Interviewer: What chemical problem does this site pose?

Designer: The target, an archaeal DUF3237 domain-containing protein, offers strands and loops that mix hydrophobic side chains with threonines, serines and charged groups. A binder has to cover the greasy parts without stranding polar groups away from water. All structures and outcomes here are a model's predictions, unverified by measurement.

Interviewer: The target sequence is: MQMSKKTKGDLLVENTGKLVSTTVREISPTGIKLEYNSQDQTKGRYKANGVSTTTVWLKTDGTAEWETKGIETTNEGDFIATWGKGTGKNTSPTTQSWEGEVNFMTQSKKLSWLNNAKGWVEGSGNQVTGESHGKIFEQK

The starting minibinder is: MIRLRFKLPLDADPDEEPEVELLSSAPDGGDSKVRFEEDEDGNLIITMTLPPDQAEAAREFFRAYLRNYRAKKEAA

Predicted structure:
């Protein structure tokens, strides 16, 4: 995948997550595939709560590749589906940072602009607390 | 399935390997969560549930992980 990083646009939303479970999916001497499930809260140009599942392929050098899928519900009852992929790295033995693409889909007329939006997420997390925070910017 | 604890001595001599401890030979579903902790001596503790025939692969992964961590720390 090739992603232009030249221009990061306006902040769309911020999210926080709380890890509910972590499952080991694959183990090899060169990588471990983990599946994280979290409950998420989103605020900014929209407000929503939801759940997400992220697959992480952790490498022996502390870097990772991730893919995420989630669904959120706004206070008005609209659904927003999200999906994305990217990379991450350890910033300490128990903390990580990550970045990547995020896409949106919704049936909402009020939020229909999301259907044409492309996001760039930058986030961080703590494996001990299970807490994460991210910012999703518009990609230009 | 078994539940293992891996102890990675981050600040120890380079020839020290991950320590492995069996926590349960018959864990129930409530023990499936992967946990990351640091102990009082700064060791990284990873607890996970995995098939017994994959325990050696996990130990090899953590050995390489520990080696890479030390290499990065030494370069800094």
């Amino acid at each position: 995948m090739q992603m232009s990083k030249k221009t990061k646009g306006d902040l769309l939303v911020e999210n926080t997550g709380k890890l509910v479970s972590t499952t080991v999916r694959e183990i090899s001497p060169t990588g471990i595939k983990l599946e994280y499930n979290s409950q998420d809260q989103t605020k900014g140009r929209y407000k929503a709560n939801g759940v997400s599942t992220t697959t992480v392929w952790l490498k022996t050098d502390g870097t990772a590749e991730w893919e995420t899928k989630g669904i959120e519900t706004t206070n008005e009852g609209d659904f927003i589906a999200t999906w994305g992929k990217g990379t991450g790295k350890n910033t300490s033995p128990t903390t990580q940072s990550w970045e990547g693409e995020v896409n949106f889909m919704t049936q909402s007329k009020k939020l229909s602009w999301l259907n044409n939006a492309k996001g760039w997420v930058e986030g961080s997390g703590n494996q001990v607390t299970g807490e994460s925070h991210g910012k999703i910017f518009e990609q230009k | 399935m078994i539940r293992l604890r891996f102890k990675l001595p981050l600040d120890a001599d380079p020839d020290e390997e991950p320590e492995v401890e069996l926590l349960s030979s018959a864990p129930d579903g409530g023990d499936s969560k992967v946990r990351f902790e640091e102990d009082e001596d700064g060791n990284l503790i990873i607890t996970m549930t995995l098939p017994p025939d994959q325990a050696e692969a996990a130990r090899e992964f953590f050995r390489a992980y520990l080696r890479n961590y030390r290499a990065k720390k030494e370069a800094a």

Each trial is compared with the baseline, the best design so far. What does N68V do?

Designer: N68V is predicted to impair binding severely. The binder's helical Asn68 hydrogen-bonds to target Thr60 and rests against Asp61. Valine cannot make those bonds and suits helices poorly, and the model finds no reliable docking.

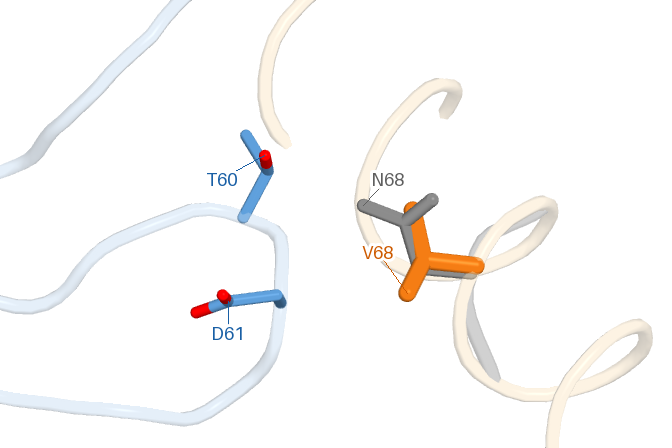
N68V beside target Thr60 and Asp61, with the old side chain gray, the new one orange and target residues blue. Here and below, any dashes link polar atoms that lie close in one sampled model; a bond that most other predictions lack is treated as absent in the text.

Interviewer: And E37W, E60A and Y65F together?

Designer: They are computed to be strongly unfavorable, leaving the binder's placement uncertain. Its Glu37 has no steady contact, Glu60 lies against target Pro29, and Tyr65 hydrogen-bonds to target Asn90. Removing the tyrosine hydroxyl may matter, but no mutation is isolated.

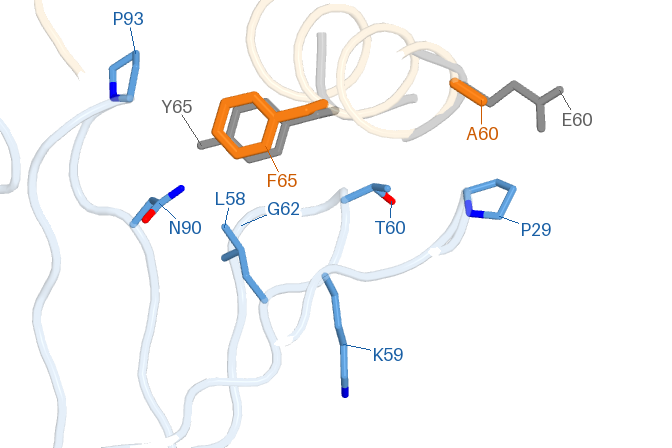
Y65F and E60A, with target residues including Pro29, Thr60 and Asn90.

Interviewer: What about F62W?

Designer: F62W is predicted to improve binding and joins the baseline. Both rings pack from the helix against target Ile32, and binder Val34 gains contact with target Val24. The larger indole may fill this hydrophobic space better.

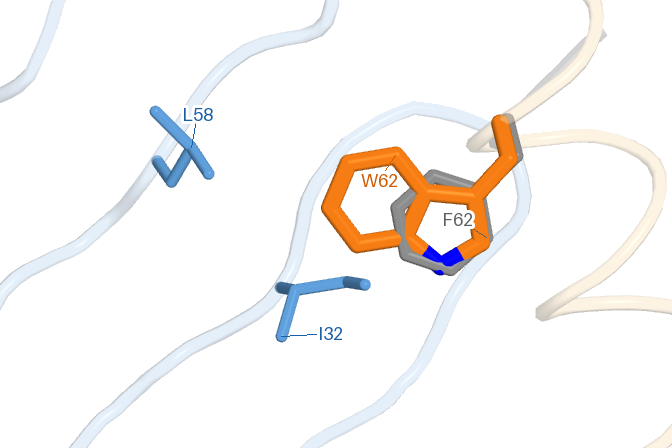
F62W near target Ile32 and Leu58.

Interviewer: How do L10A, K33R and Y69F fare?

Designer: Predicted affinity is lower. In a binder loop, Ala10 loses leucine's contact with target Pro93. Arg33 reaches target Ser21, and Phe69 adds target Asn90 and Ser92, but Trp62 leaves target Ile32 and Asn68 loses a hydrogen bond. The losses may outweigh the gains.

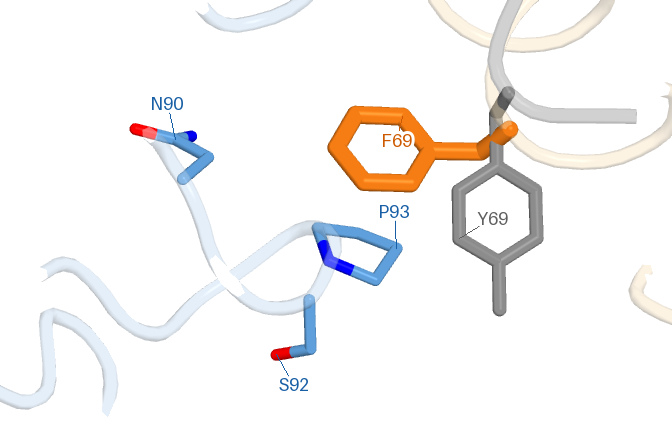
Y69F with target Asn90, Ser92 and Pro93.

Interviewer: What happens with P52A?

Designer: Predicted affinity is essentially unchanged, so the baseline stays. Neither residue at this helix position makes steady target contact, although binder Lys72 stops packing against target Asp61.

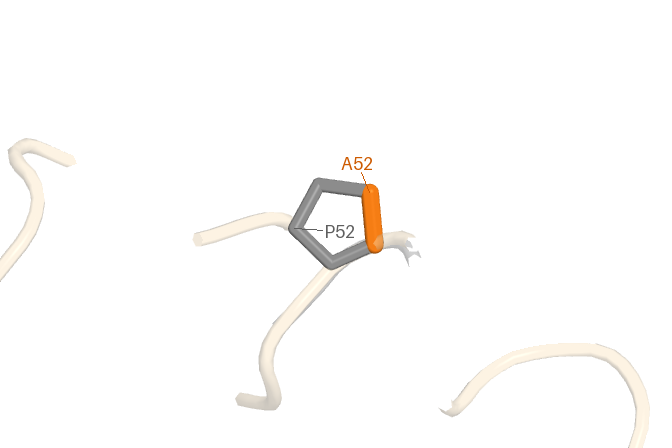
P52A, with no target residue close enough to draw.

Interviewer: And E38K with N68L?

Designer: The pair is computed to be highly unfavorable, with no dependable bound arrangement. Binder Glu38 only grazes target Thr94 and Val128, while Leu68 gives up asparagine's bonds to target Thr60. That echoes the valine result, though the charge reversal could contribute.

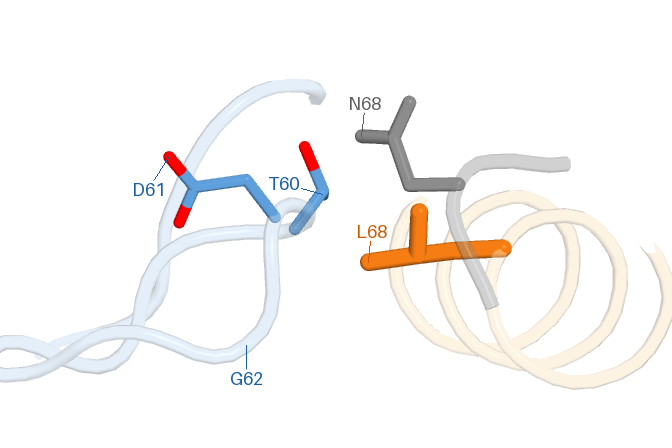
N68L beside target Thr60, Asp61 and Gly62.

Interviewer: What comes of V34Q and A64L?

Designer: They are predicted to impair binding. On the binder's third strand, Gln34 keeps target Thr22 but trades Val24 for Leu34, putting a polar amide by a greasy patch. Leu64 meets target Thr60 as alanine does, only with more bulk. Either could be responsible.

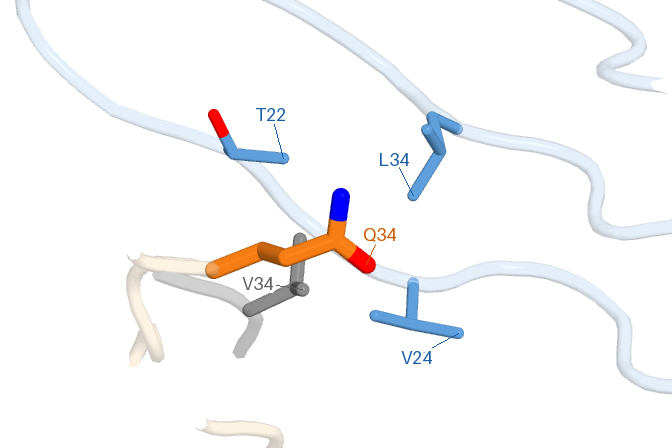
V34Q with target Thr22, Val24 and Leu34.

Interviewer: How does N68S compare?

Designer: It is computed to be neutral and is not kept. Serine only brushes target Thr60 and Asp61, while binder Val34 gains a backbone hydrogen bond to target Thr22. Asparagine's bonds therefore look dispensable, and the trouble with valine and leucine may be hydrophobic bulk beside a polar loop.

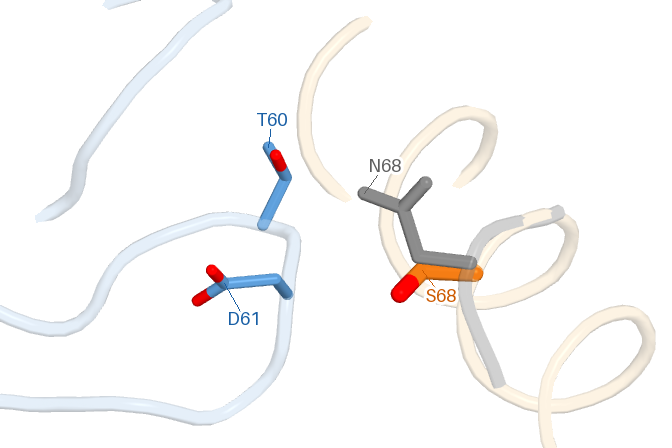
N68S near target Thr60 and Asp61.

Interviewer: What about L8F and V20E?

Designer: Predicted affinity is higher, and both enter the baseline. Neither strand position holds a steady target contact before or after. Elsewhere, binder Lys33 gains a hydrogen bond to target Thr23, and Phe36 and Leu44 reach target Thr94, while contacts with target Ile27, Thr60 and Asp61 thin out. The effect seems indirect, perhaps through the binder's fold.

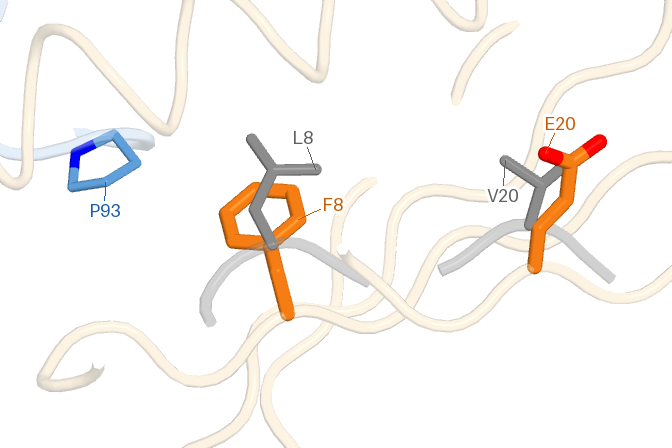
L8F and V20E, with target Pro93.

Interviewer: And Q54E?

Designer: Predicted binding hardly changes, so the baseline stands. Glutamate packs from the helix against target Ile27 just as glutamine does, suggesting that their shared carbon chain matters more than charge.

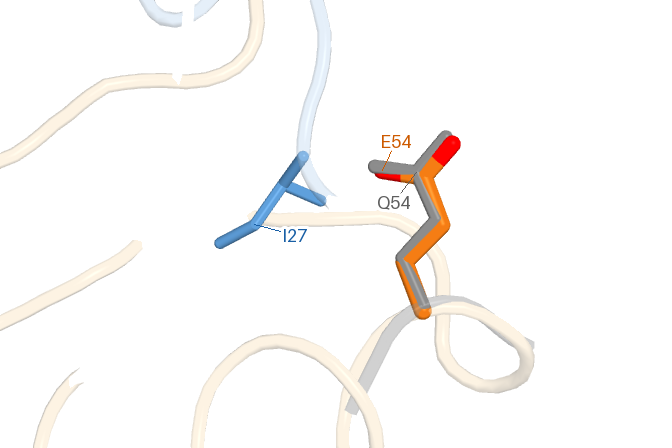
Q54E beside target Ile27.

Interviewer: What do K33N, F36V and Y65R do?

Designer: This set is computed to be unfavorable. Asn33 loses the hydrogen bond to target Thr23, and Val36 loses target Thr94. Arg65 keeps target Thr60 and Asn90, but gives up tyrosine's packing on Leu58, Gly62 and Pro93 and its bond to the Pro93 backbone. Binder Asp31 also loses its salt bridge to target Arg25, so the cost may be shared.

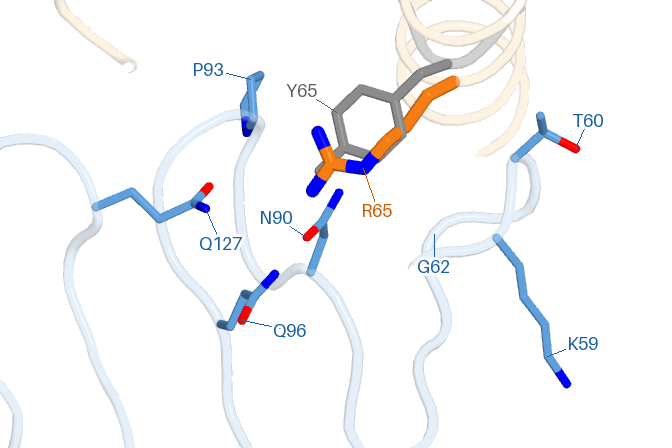
Y65R among target residues including Thr60, Asn90 and Pro93.

Interviewer: And L22I, K33L and Y69F?

Designer: Together they are predicted to impair binding. Binder position 22 has no steady contact either way, and Leu33 cannot hydrogen-bond to target Thr23 as lysine does. Phe69 adds target Gly62 and Asn90, yet the Asp31 salt bridge and Asn68's bond to the target backbone disappear. Wider ring contact apparently does not compensate.

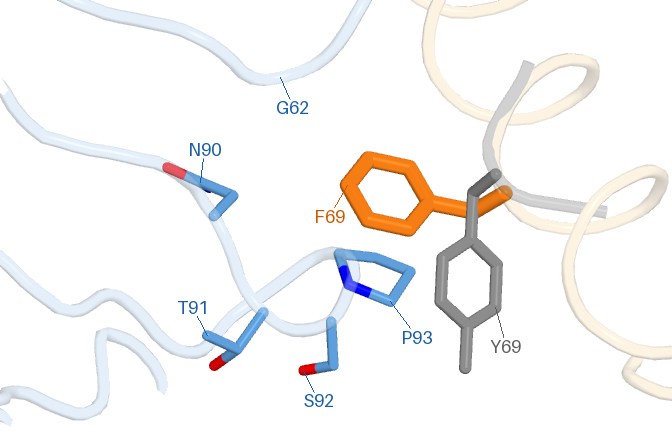
Y69F with target residues including Gly62, Asn90 and Pro93.

Interviewer: What about L50F with K72W?

Designer: Predicted affinity is far lower. Phe50 reaches from the fourth strand to target Ile27, but Trp72 replaces lysine's hydrogen bond to the target Asp61 backbone with a glancing touch on Thr91. Links to target Arg25, Thr23 and Thr94 also vanish, suggesting that the added bulk unsettles the interface.

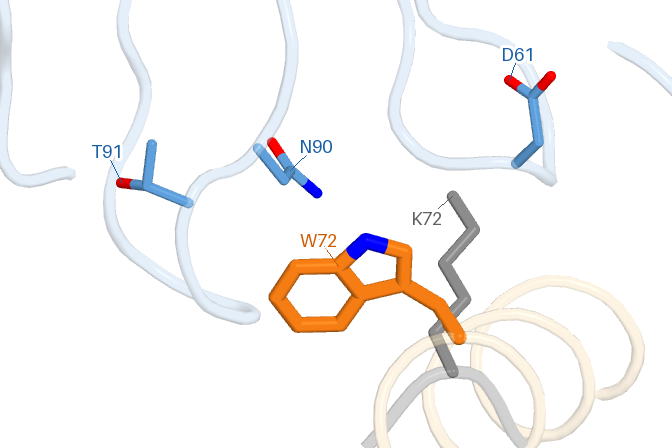
K72W near target Asp61, Asn90 and Thr91.

Interviewer: How do E38I, Q54E and L66M fare?

Designer: They are computed to be favorable and are carried forward. In the helix, Met66 reaches target Pro93, which leucine does not steadily touch, though binder Leu44 loses target Thr94. Ile38, like glutamate, only skims target Thr94 and Val128, and Glu54 stays on target Ile27. Since Q54E alone is neutral, the other mutations are likelier contributors, but they cannot be separated.

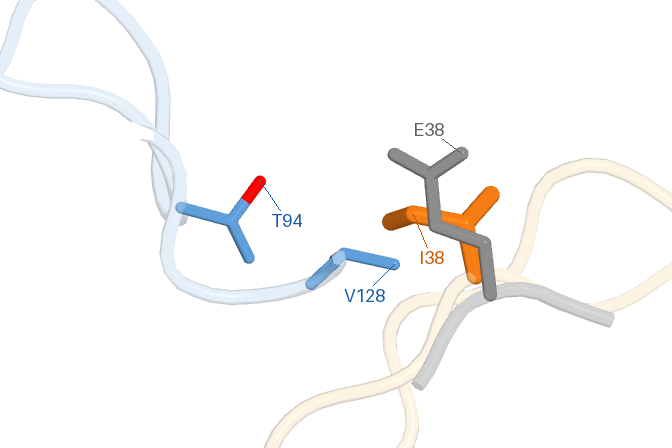
E38I near target Thr94 and Val128.

Interviewer: And E37D with A58F?

Designer: Predicted affinity is lower. Asp37 grazes target Val128 as glutamate does, while Phe58 turns alanine's faint contact with target Ile27 into real packing. Contacts with target Pro93 and Thr94 are gained too, but binder Ser32 stops packing on target Val24. These changes do not clearly explain the result.

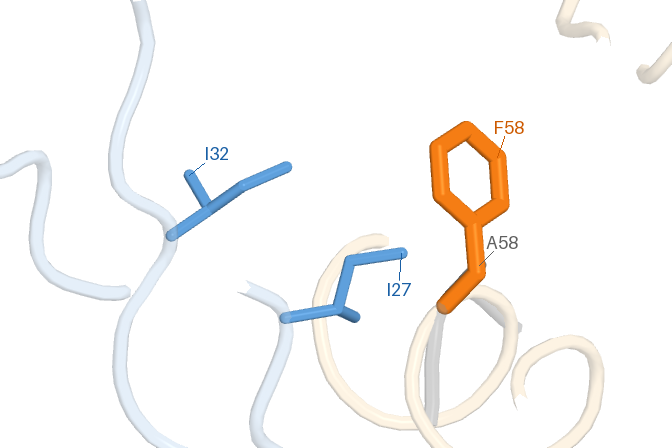
A58F beside target Ile27 and Ile32.

Interviewer: What happens with F36P and E60Q?

Designer: They are computed to be roughly neutral and are not kept. Pro36 retains target Gln127 but loses Thr94, and Gln60 preserves the contact with target Pro29. Binder Ile38 and Leu44 pick up target Thr94 and Pro93, perhaps offsetting lost packing on target Thr22 and Val24.

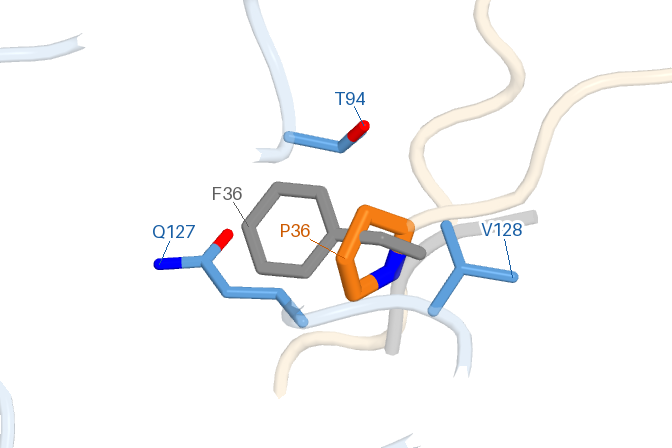
F36P with target Thr94, Gln127 and Val128.

Interviewer: Which design is best overall?

Designer: The one carrying L8F, V20E, E38I, Q54E, F62W and L66M. Its predicted affinity is far higher than the start's, and its interface is modelled with confidence.

Its sequence is: MIRLRFKFPLDADPDEEPEEELLSSAPDGGDSKVRFEIDEDGNLIITMTLPPDEAEAAREFWRAYMRNYRAKKEAA

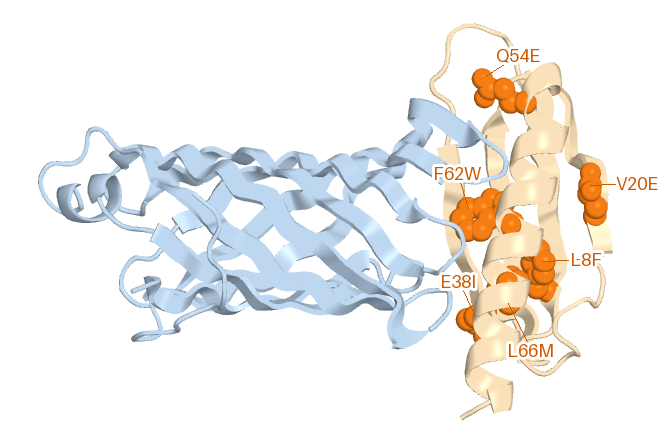
The final complex, with the target pale blue, the binder pale orange and mutated side chains as orange spheres.

Interviewer: What does this target want from a binder?

Designer: The predictions favor a helix with aromatic anchors. Binder Phe61, never varied, spans target Pro29 to Ile32 and Leu58 to Thr60, while Tyr65 combines ring packing with hydrogen bonds to target Asn90 and Pro93. Binder Leu10, Met66 and Tyr69 give that proline a nonpolar cover. Tryptophan is preferred at binder position 62, although it makes no steady target contact in the final model.

Along the target's strand, the favored design pairs backbones through binder Ser32 and Val34, with Val34 and Met48 covering target Val24. Polar partners complete the interface: binder Asp31 for target Arg25, Lys33 for target Thr23, and Lys72 for the target Asp61 backbone.

The predictions favor a small polar side chain at binder position 68, and argue against hydrophobic ones there. On evidence from combined mutations only, they also discourage replacing binder Lys33, Tyr65 or Lys72, or adding bulky rings beside target Ile27.